# Mutating a minibinder against RNA polymerase subunit sigma-70

The target was RNA polymerase subunit sigma-70, possibly a single domain of it.

Target sequence: MTEEQKIKIRRMRLDGNGYKHIASTLILPLSTVKSYCKRNGLVGVGPVVAMNNDVSVQLGLICRNCGKRLKHTAGKKRKVFCSDKCRKQYWNLHNGGKV

Starting binder: MNEEDLNLTREEAEELLALMREQLEFIIEIGKRGEPWESEEAWQAAIDYTREIISLLERYLRRLDS

Co-folded model of the target and the binder:
Amino acid sequence: MTEEQKIKIRRMRLDGNGYKHIASTLILPLSTVKSYCKRNGLVGVGPVVAMNNDVSVQLGLICRNCGKRLKHTAGKKRKVFCSDKCRKQYWNLHNGGKV
Amino acid sequence: MNEEDLNLTREEAEELLALMREQLEFIIEIGKRGEPWESEEAWQAAIDYTREIISLLERYLRRLDS
Repeated sequence: MTEEQKIKIRRMRLDGNGYKHIASTLILPLSTVKSYCKRNGLVGVGPVVAMNNDVSVQLGLICRNCGKRLKHTAGKKRKVFCSDKCRKQYWNLHNGGKV
Repeated sequence: MNEEDLNLTREEAEELLALMREQLEFIIEIGKRGEPWESEEAWQAAIDYTREIISLLERYLRRLDS
């Protein structure tokens, strides 16, 4: 599963979409979507998923854009993104919403 | 995940801890009512994830108090 697919799964789950809808929309096996969500805290009803993700981002545990686990370096500011690529991608997707 | 990797103020950690404790109570309550989670496994996974975050924050706060 590509990084772009993972980002879309996370985004759709945060929007309240069920596994079946996500799988059909992204043309992925249902089991693949379920397994990814289970491993990445994207389980439960929509409000629970959104809260767990937001808290995990605020803790610096996962990338806001892709959900990849982050490594914190002692004495450094908390990361929000795993890379400049993810930061730019997140900004572009949300900045593009102005149109 | 290791509490030594966190870089939060005490206030930030306390706010998140309170929030996650409320979330855990909510998750447990809806499961007791038999609410339609995707599966019982998904419900248990939500509990486990929430408990892990709570544990992480509790350990972090204890280190700040040391």

Every structure and effect described here was computed, and no binding was measured.

## Variant 1

The binder was altered by E to N at position 4 and L to W at position 57. Its predicted grip on the target loosened, and the starting design remained the working design.

Binder E4, in the N-terminal loop, had no steady contact, while L57 in helix 2 lay against target L59. The variant could not be docked reliably. A bulky indole may have crowded that leucine pair, though neither mutation was tested alone.

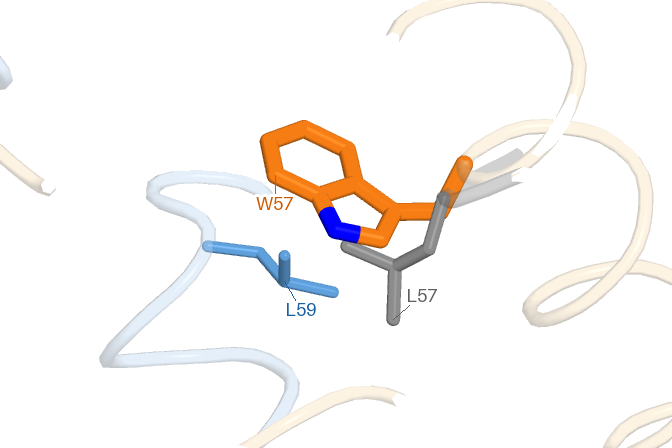
L to W at position 57, overlaid on the earlier pose near target L59, with the old side chain gray, the new one orange and target residues blue. In every panel, a dashed line is a polar contact in that particular model; the text follows the consensus of the predictions, so the two can differ.

## Variant 2

Carrying I to L at position 27 and A to S at position 46, the modelled complex appeared more stable, and both mutations were kept.

In binder helix 1, I27 had touched target V48, and L27 reached V45 as well. In helix 2, A46 had only grazed target V43, whereas S46 nestled against V45 and V48 and hydrogen-bonded to the V45 backbone. A small hydroxyl seemed well suited to a loop with exposed backbone. These gains may have outweighed the loss of binder Q23's hydrogen bond to the target V48 backbone.

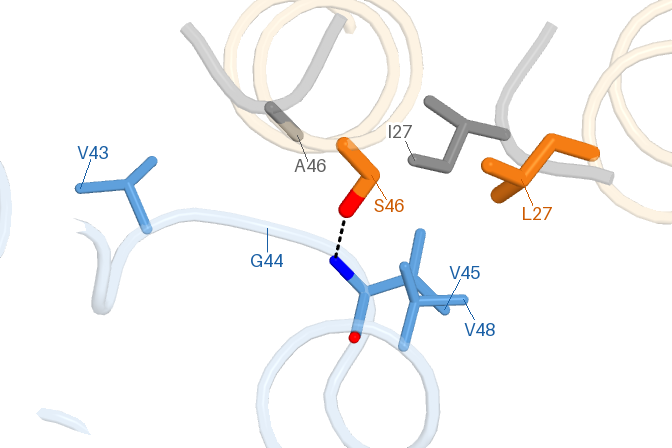
A to S at position 46 and I to L at position 27, with target V43, G44, V45 and V48.

## Variant 3

The outcome of L to I at position 27 and Y to F at position 49 was a predicted loss of binding, so neither was retained.

Binder L27 had covered target V45 and V48. Y49, in helix 2, had rested on target N52 and hydrogen-bonded to S56, which phenylalanine, lacking the hydroxyl, cannot do. No dependable pose emerged to show which mutation mattered.

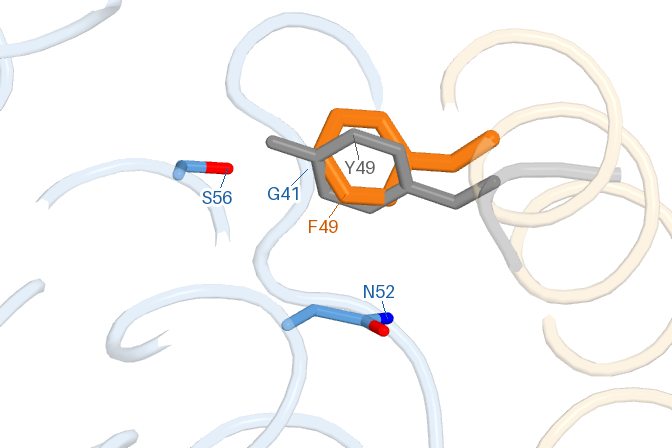
Y to F at position 49, with target G41, N52 and S56.

## Variant 4

When L to H at position 16 and A to N at position 42 were introduced, predicted affinity rose. This became the working design.

Binder L16 in helix 1 had lain across target V55, Q58 and L59. H16 kept the V55 and L59 contacts and hydrogen-bonded to Q58, suggesting that a polar ring suited this partly hydrophobic surface. Binder N42 in helix 2 sat against target G44, as alanine had, and binder L57 regained its contact with target L59. The two mutations' contributions could not be separated.

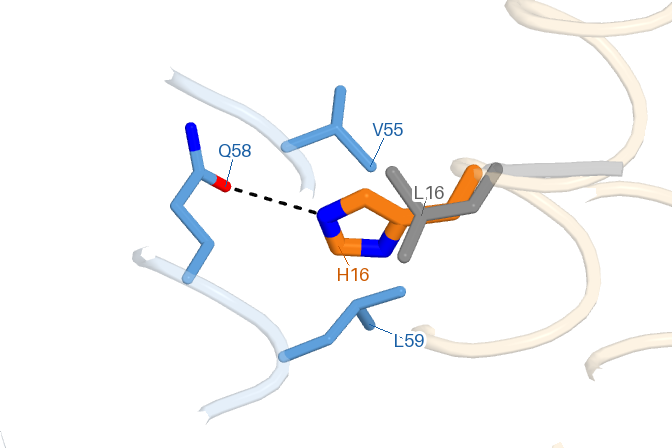
L to H at position 16, with target V55, Q58 and L59.

## Variant 5

The binder received E to K at position 4 and Y to H at position 49. Its modelled hold on the target tightened, and both were carried forward.

Binder K4 only brushed target H72. H49 stayed against target N52 but gave up tyrosine's hydrogen bond to S56, so that bond was evidently dispensable here. Meanwhile, binder D5 formed a salt bridge with target R69, and binder L6 and N7 met target L61 and H72, respectively. The benefit may have come from this resettled N-terminal loop, the smaller polar ring at 49, or both.

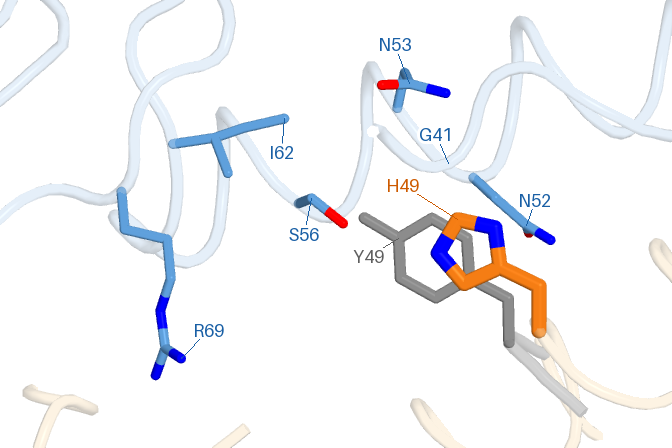
Y to H at position 49, with target residues including G41, N52 and S56.

## Variant 6

With N to T at position 42, the computed complex appeared far less stable than the working design, which kept N42.

Binder N42 had touched target G44 while its backbone hydrogen-bonded to that of V45. T42 retained only the G44 contact. Binder E38 and S46 also lost their packing against target V45, and the salt bridge from binder D5 broke. A beta-branched side chain may have disturbed the fit of helix 2 against the target loop.

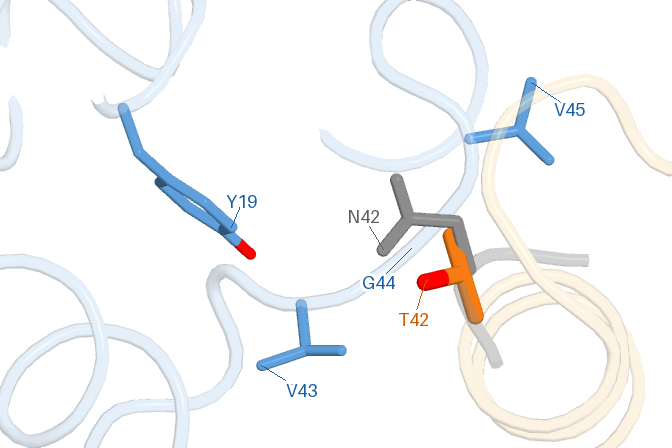
N to T at position 42, with target Y19, V43, G44 and V45.

## Variant 7

The result of N to E at position 42 was no real change in predicted binding, and the working design stayed as it was.

Binder E42 also lacked the backbone bond to target V45, but it hydrogen-bonded to Y19 and lay against Y19, V43 and G44. The reach of this longer polar side chain plausibly compensated. Binder D5 and N7 let go of target R69 and H72 with no net penalty, suggesting that those contacts were not essential.

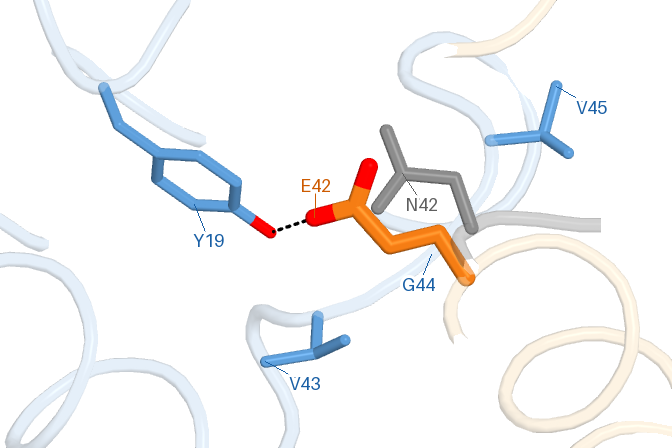
N to E at position 42, with target Y19, V43, G44 and V45.

## Variant 8

When M to Q at position 1 and L to Y at position 6 went into the binder, predicted affinity fell sharply. Both were discarded.

Binder M1 had only skimmed target L61 and R69, and Q1 found no lasting partner. Binder L6 had sat against target L59 and L61, whereas Y6 left them and merely grazed R78. Losing this hydrophobic anchor for the N-terminal loop was the likelier cause.

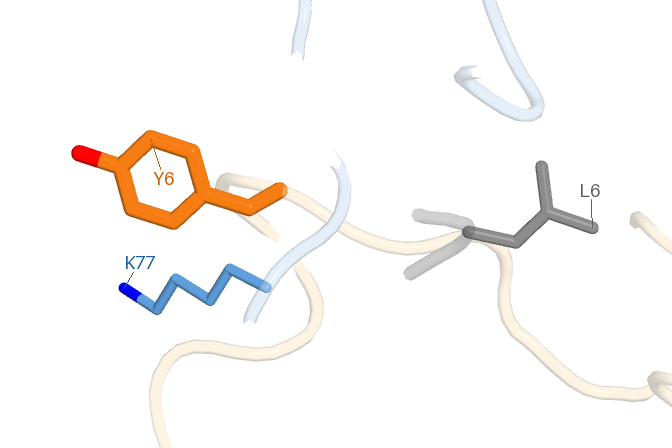
L to Y at position 6, with the earlier binder overlaid on the new pose near target K77.

## Variant 9

The binder was changed by E to V at position 12 and H to F at position 49. Its predicted grip weakened greatly, and the variant was dropped.

Binder E12 in helix 1 had formed a salt bridge with target R78, while uncharged V12 made no steady contact. Binder N7 also lost its backbone hydrogen bond to R78. F49 still rested on target N52, like histidine. The release of R78 offered the clearer explanation, although a nonpolar ring at 49 may have added to the cost.

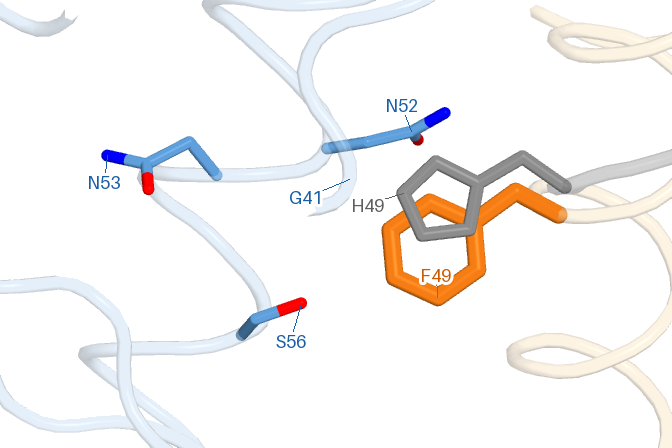
H to F at position 49, with target G41, N52, N53 and S56.

## Variant 10

Carrying K to D at position 4 and T to Q at position 50, the modelled complex looked much less stable, and the working design was unchanged.

Binder K4 had made only marginal contact with target H72, but T50 in helix 2 had hydrogen-bonded to target N52. Glutamine may have been too long for that spacing. With no credible pose for the variant, the charge reversal at 4 could not be excluded.

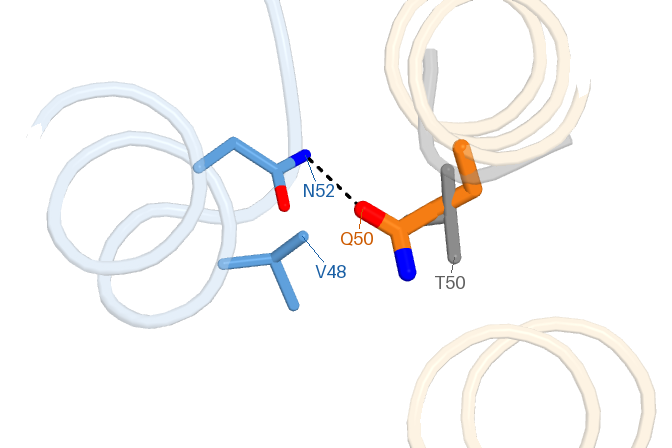
T to Q at position 50, with target V48 and N52.

## Variant 11

The outcome of W to K at position 37 and N to F at position 42 was a large predicted loss of binding. Neither was kept.

Binder W37, in the loop between the helices, had covered target V45, and K37 held no steady contact. F42 leaned on target Y19 and G44 without the backbone bond to V45. Binder W43 picked up target V45, but binder Q23 lost V48. Replacing a broad hydrophobic ring with a flexible, charged side chain probably contributed.

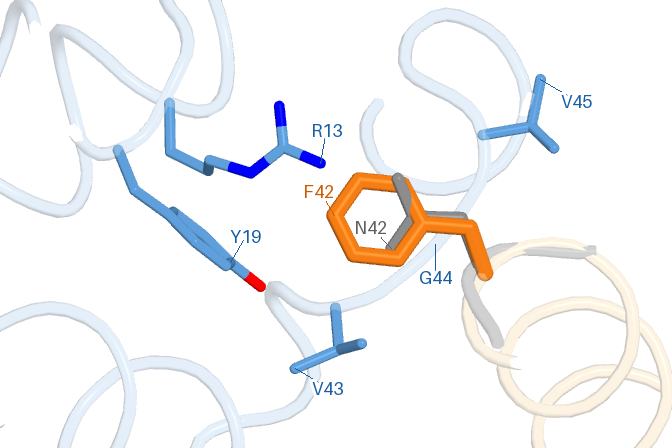
N to F at position 42, with target R13, Y19, V43, G44 and V45.

## Variant 12

When E to Y at position 38 was introduced, predicted affinity rose, and the variant became the working design.

This binder loop position touched target V45 both before and after, so the contacts alone did not explain the gain. An aromatic ring was presumably a better neighbor for valine than a carboxylate, which is costly to shield from water.

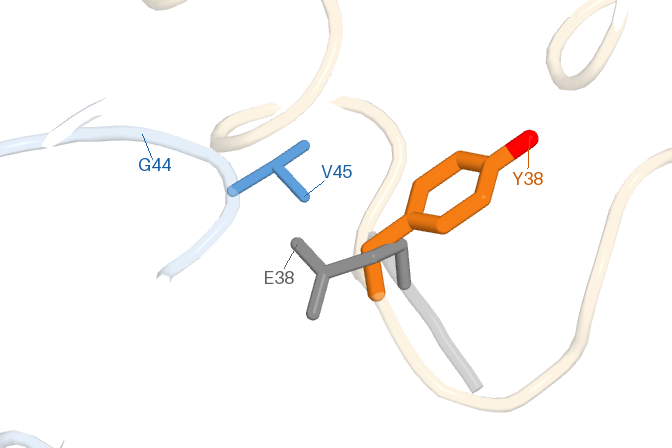
E to Y at position 38, with target G44 and V45.

## Variant 13

The binder was altered by Y to K at position 38 and T to S at position 50. Its computed hold loosened greatly, and both were set aside.

Binder K38 lost the contact that tyrosine had made with target V45, whereas S50 preserved threonine's hydrogen bond to target N52. This pointed to the uncovered valine as the main cost, though threonine's methyl group may also have mattered.

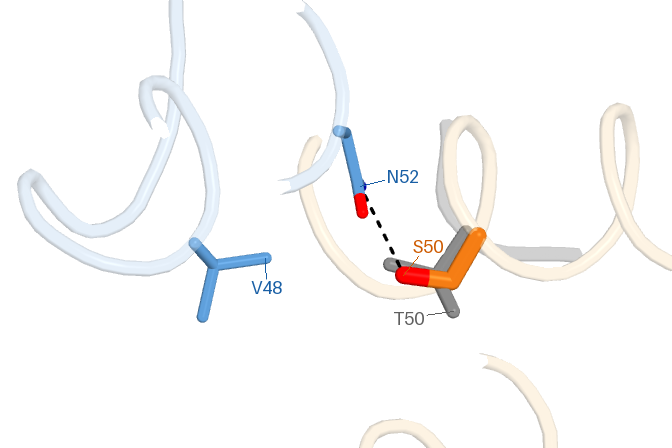
T to S at position 50, with target V48 and N52.

## Variant 14

With L to W at position 6 and S to M at position 46, the predicted complex appeared far less stable. The variant was not pursued.

Binder L6 had fitted against target L59 and L61, and S46 had sat close to target V45 and V48. Both replacements were larger, and methionine lacked the hydroxyl to bond with the V45 backbone. Crowding at either site was plausible, but the binder's placement was too uncertain to tell.

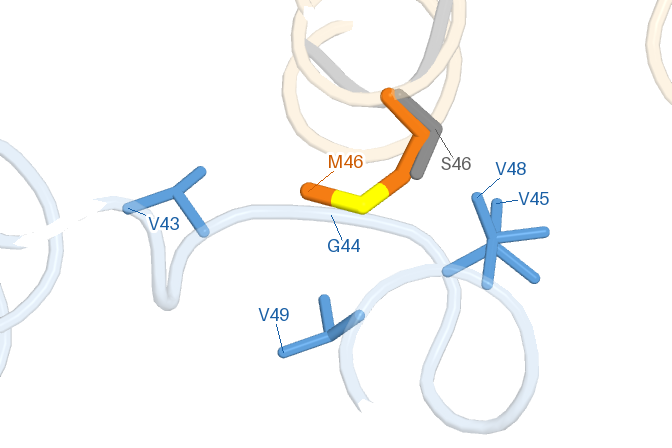
S to M at position 46, overlaid on the earlier pose near target V43, G44, V45, V48 and V49.

## Variant 15

The result of L to F at position 6 and Q to Y at position 23 was a steep drop in predicted binding, leaving the working design in place.

Binder Q23 in helix 1 had lain against target V48 and M51 while hydrogen-bonding to N52. A rigid tyrosine may have been unable to do both, and F6 put another aromatic ring where leucine had met target L59 and L61. No reliable pose was available to check either idea.

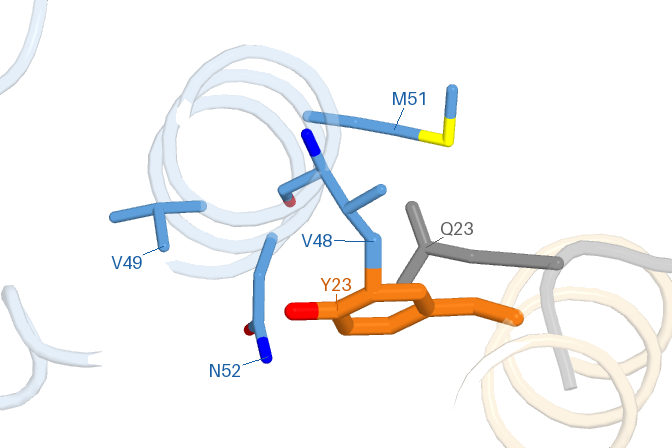
Q to Y at position 23, with target V48, V49, M51 and N52.

## Variant 16

When L to M at position 6 and I to V at position 53 were put into the binder, predicted affinity fell steeply. Neither was carried forward.

Binder M6 kept target L61 but lost L59. In helix 2, I53 had pressed on target N52, whereas the shorter V53 only brushed L59. Binder H16 also lost its hydrogen bond to target Q58. Even conservative hydrophobic swaps seemed to upset the fit, suggesting that side-chain shape mattered.

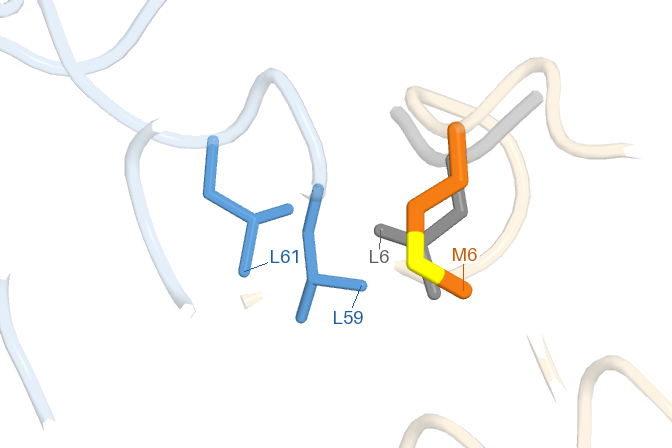
L to M at position 6, with target L59 and L61.

## Variant 17

The binder received S to M at position 46 and H to L at position 49. Its predicted grip became much weaker, and both were rejected.

The pair removed binder S46's hydroxyl from the target V45 backbone and H49's polar ring from target N52. As in the earlier variant with M46, no convincing pose was found. That cast suspicion on methionine without clearing L49.

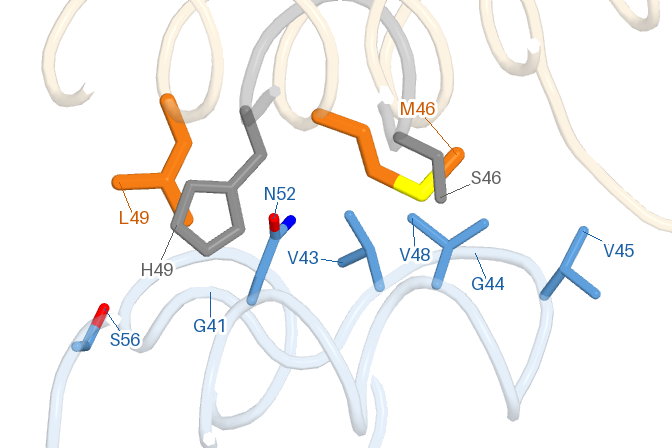
S to M at position 46 and H to L at position 49, with target residues including V45, V48, N52 and S56.

## Variant 18

Carrying I to Y at position 53, the modelled complex appeared far less stable, and I53 was retained.

Binder I53 had packed against target N52, and with tyrosine the binder could not be placed with any certainty. This lone mutation suggested that there was too little room for a large ring against the target helix.

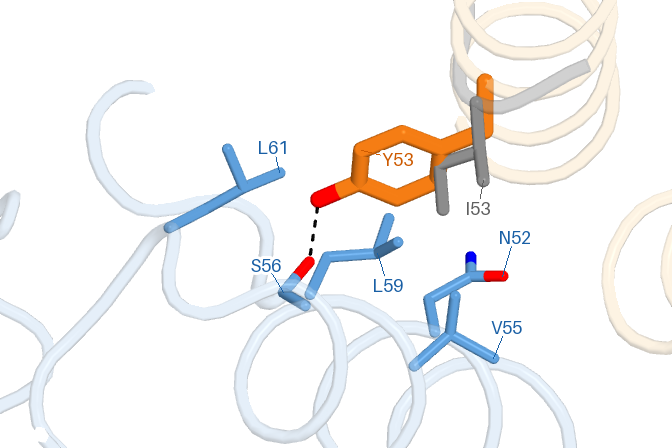
I to Y at position 53, with target N52, V55, S56, L59 and L61.

## Variant 19

The outcome of Q to Y at position 23 and N to A at position 42 was a large loss of predicted binding. Both were discarded.

Binder Q23's amide had bonded to target N52. In the working design, binder N42 had by now also hydrogen-bonded to target Y19, which alanine's side chain cannot do. The pose was again unresolved. Because earlier designs had accommodated A42, Y23 was the stronger suspect.

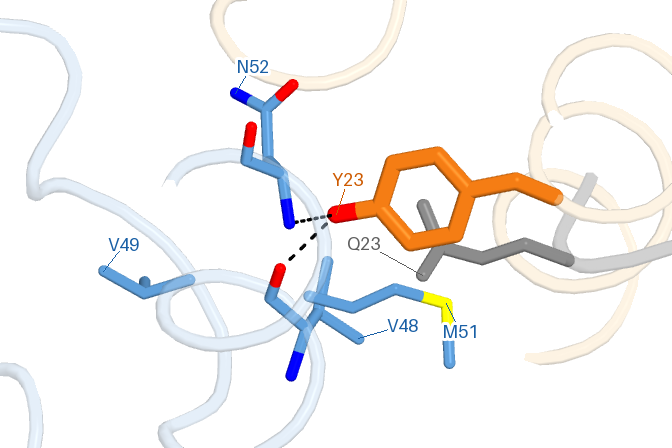
Q to Y at position 23, with target V48, V49, M51 and N52.

## The resulting design

Variant 12 was the best overall, with a confidently modelled interface and far better predicted binding than the start. It carried K4, H16, L27, Y38, N42, S46 and H49.

Final binder: MNEKDLNLTREEAEEHLALMREQLEFLIEIGKRGEPWYSEENWQASIDHTREIISLLERYLRRLDS

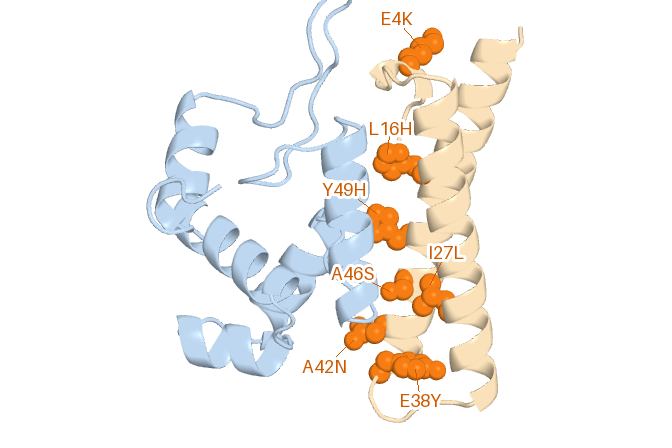
The final complex, with the target pale blue, the binder pale orange and side chains that differ from the start as orange spheres.

## What the target wanted

The predictions favored hydrophobic cover for target V45 and V48, from aromatic rings at binder positions 37 and 38 and leucine at 27. Beside these, they favored a small hydroxyl at binder position 46 for the V45 backbone, and asparagine or glutamate at 42, within reach of target Y19.

Around target N52, the favored binder residues were Q23 and T50 for hydrogen bonds, with H49 and I53 for packing. Further along, binder H16 paired with target Q58, binder leucines 6, 8, 56 and 57 covered the patch formed by target L59 and L61, and acidic binder E12 held target R78.

The clearest substitutions to avoid were threonine at 42 and tyrosine at 53, each predicted to be very costly alone. Paired mutations also argued, less directly, against replacing binder L6, removing the charge at 12, placing lysine at 37 or 38, using phenylalanine at 49, or adding bulk at 23, 46, 50 or 57.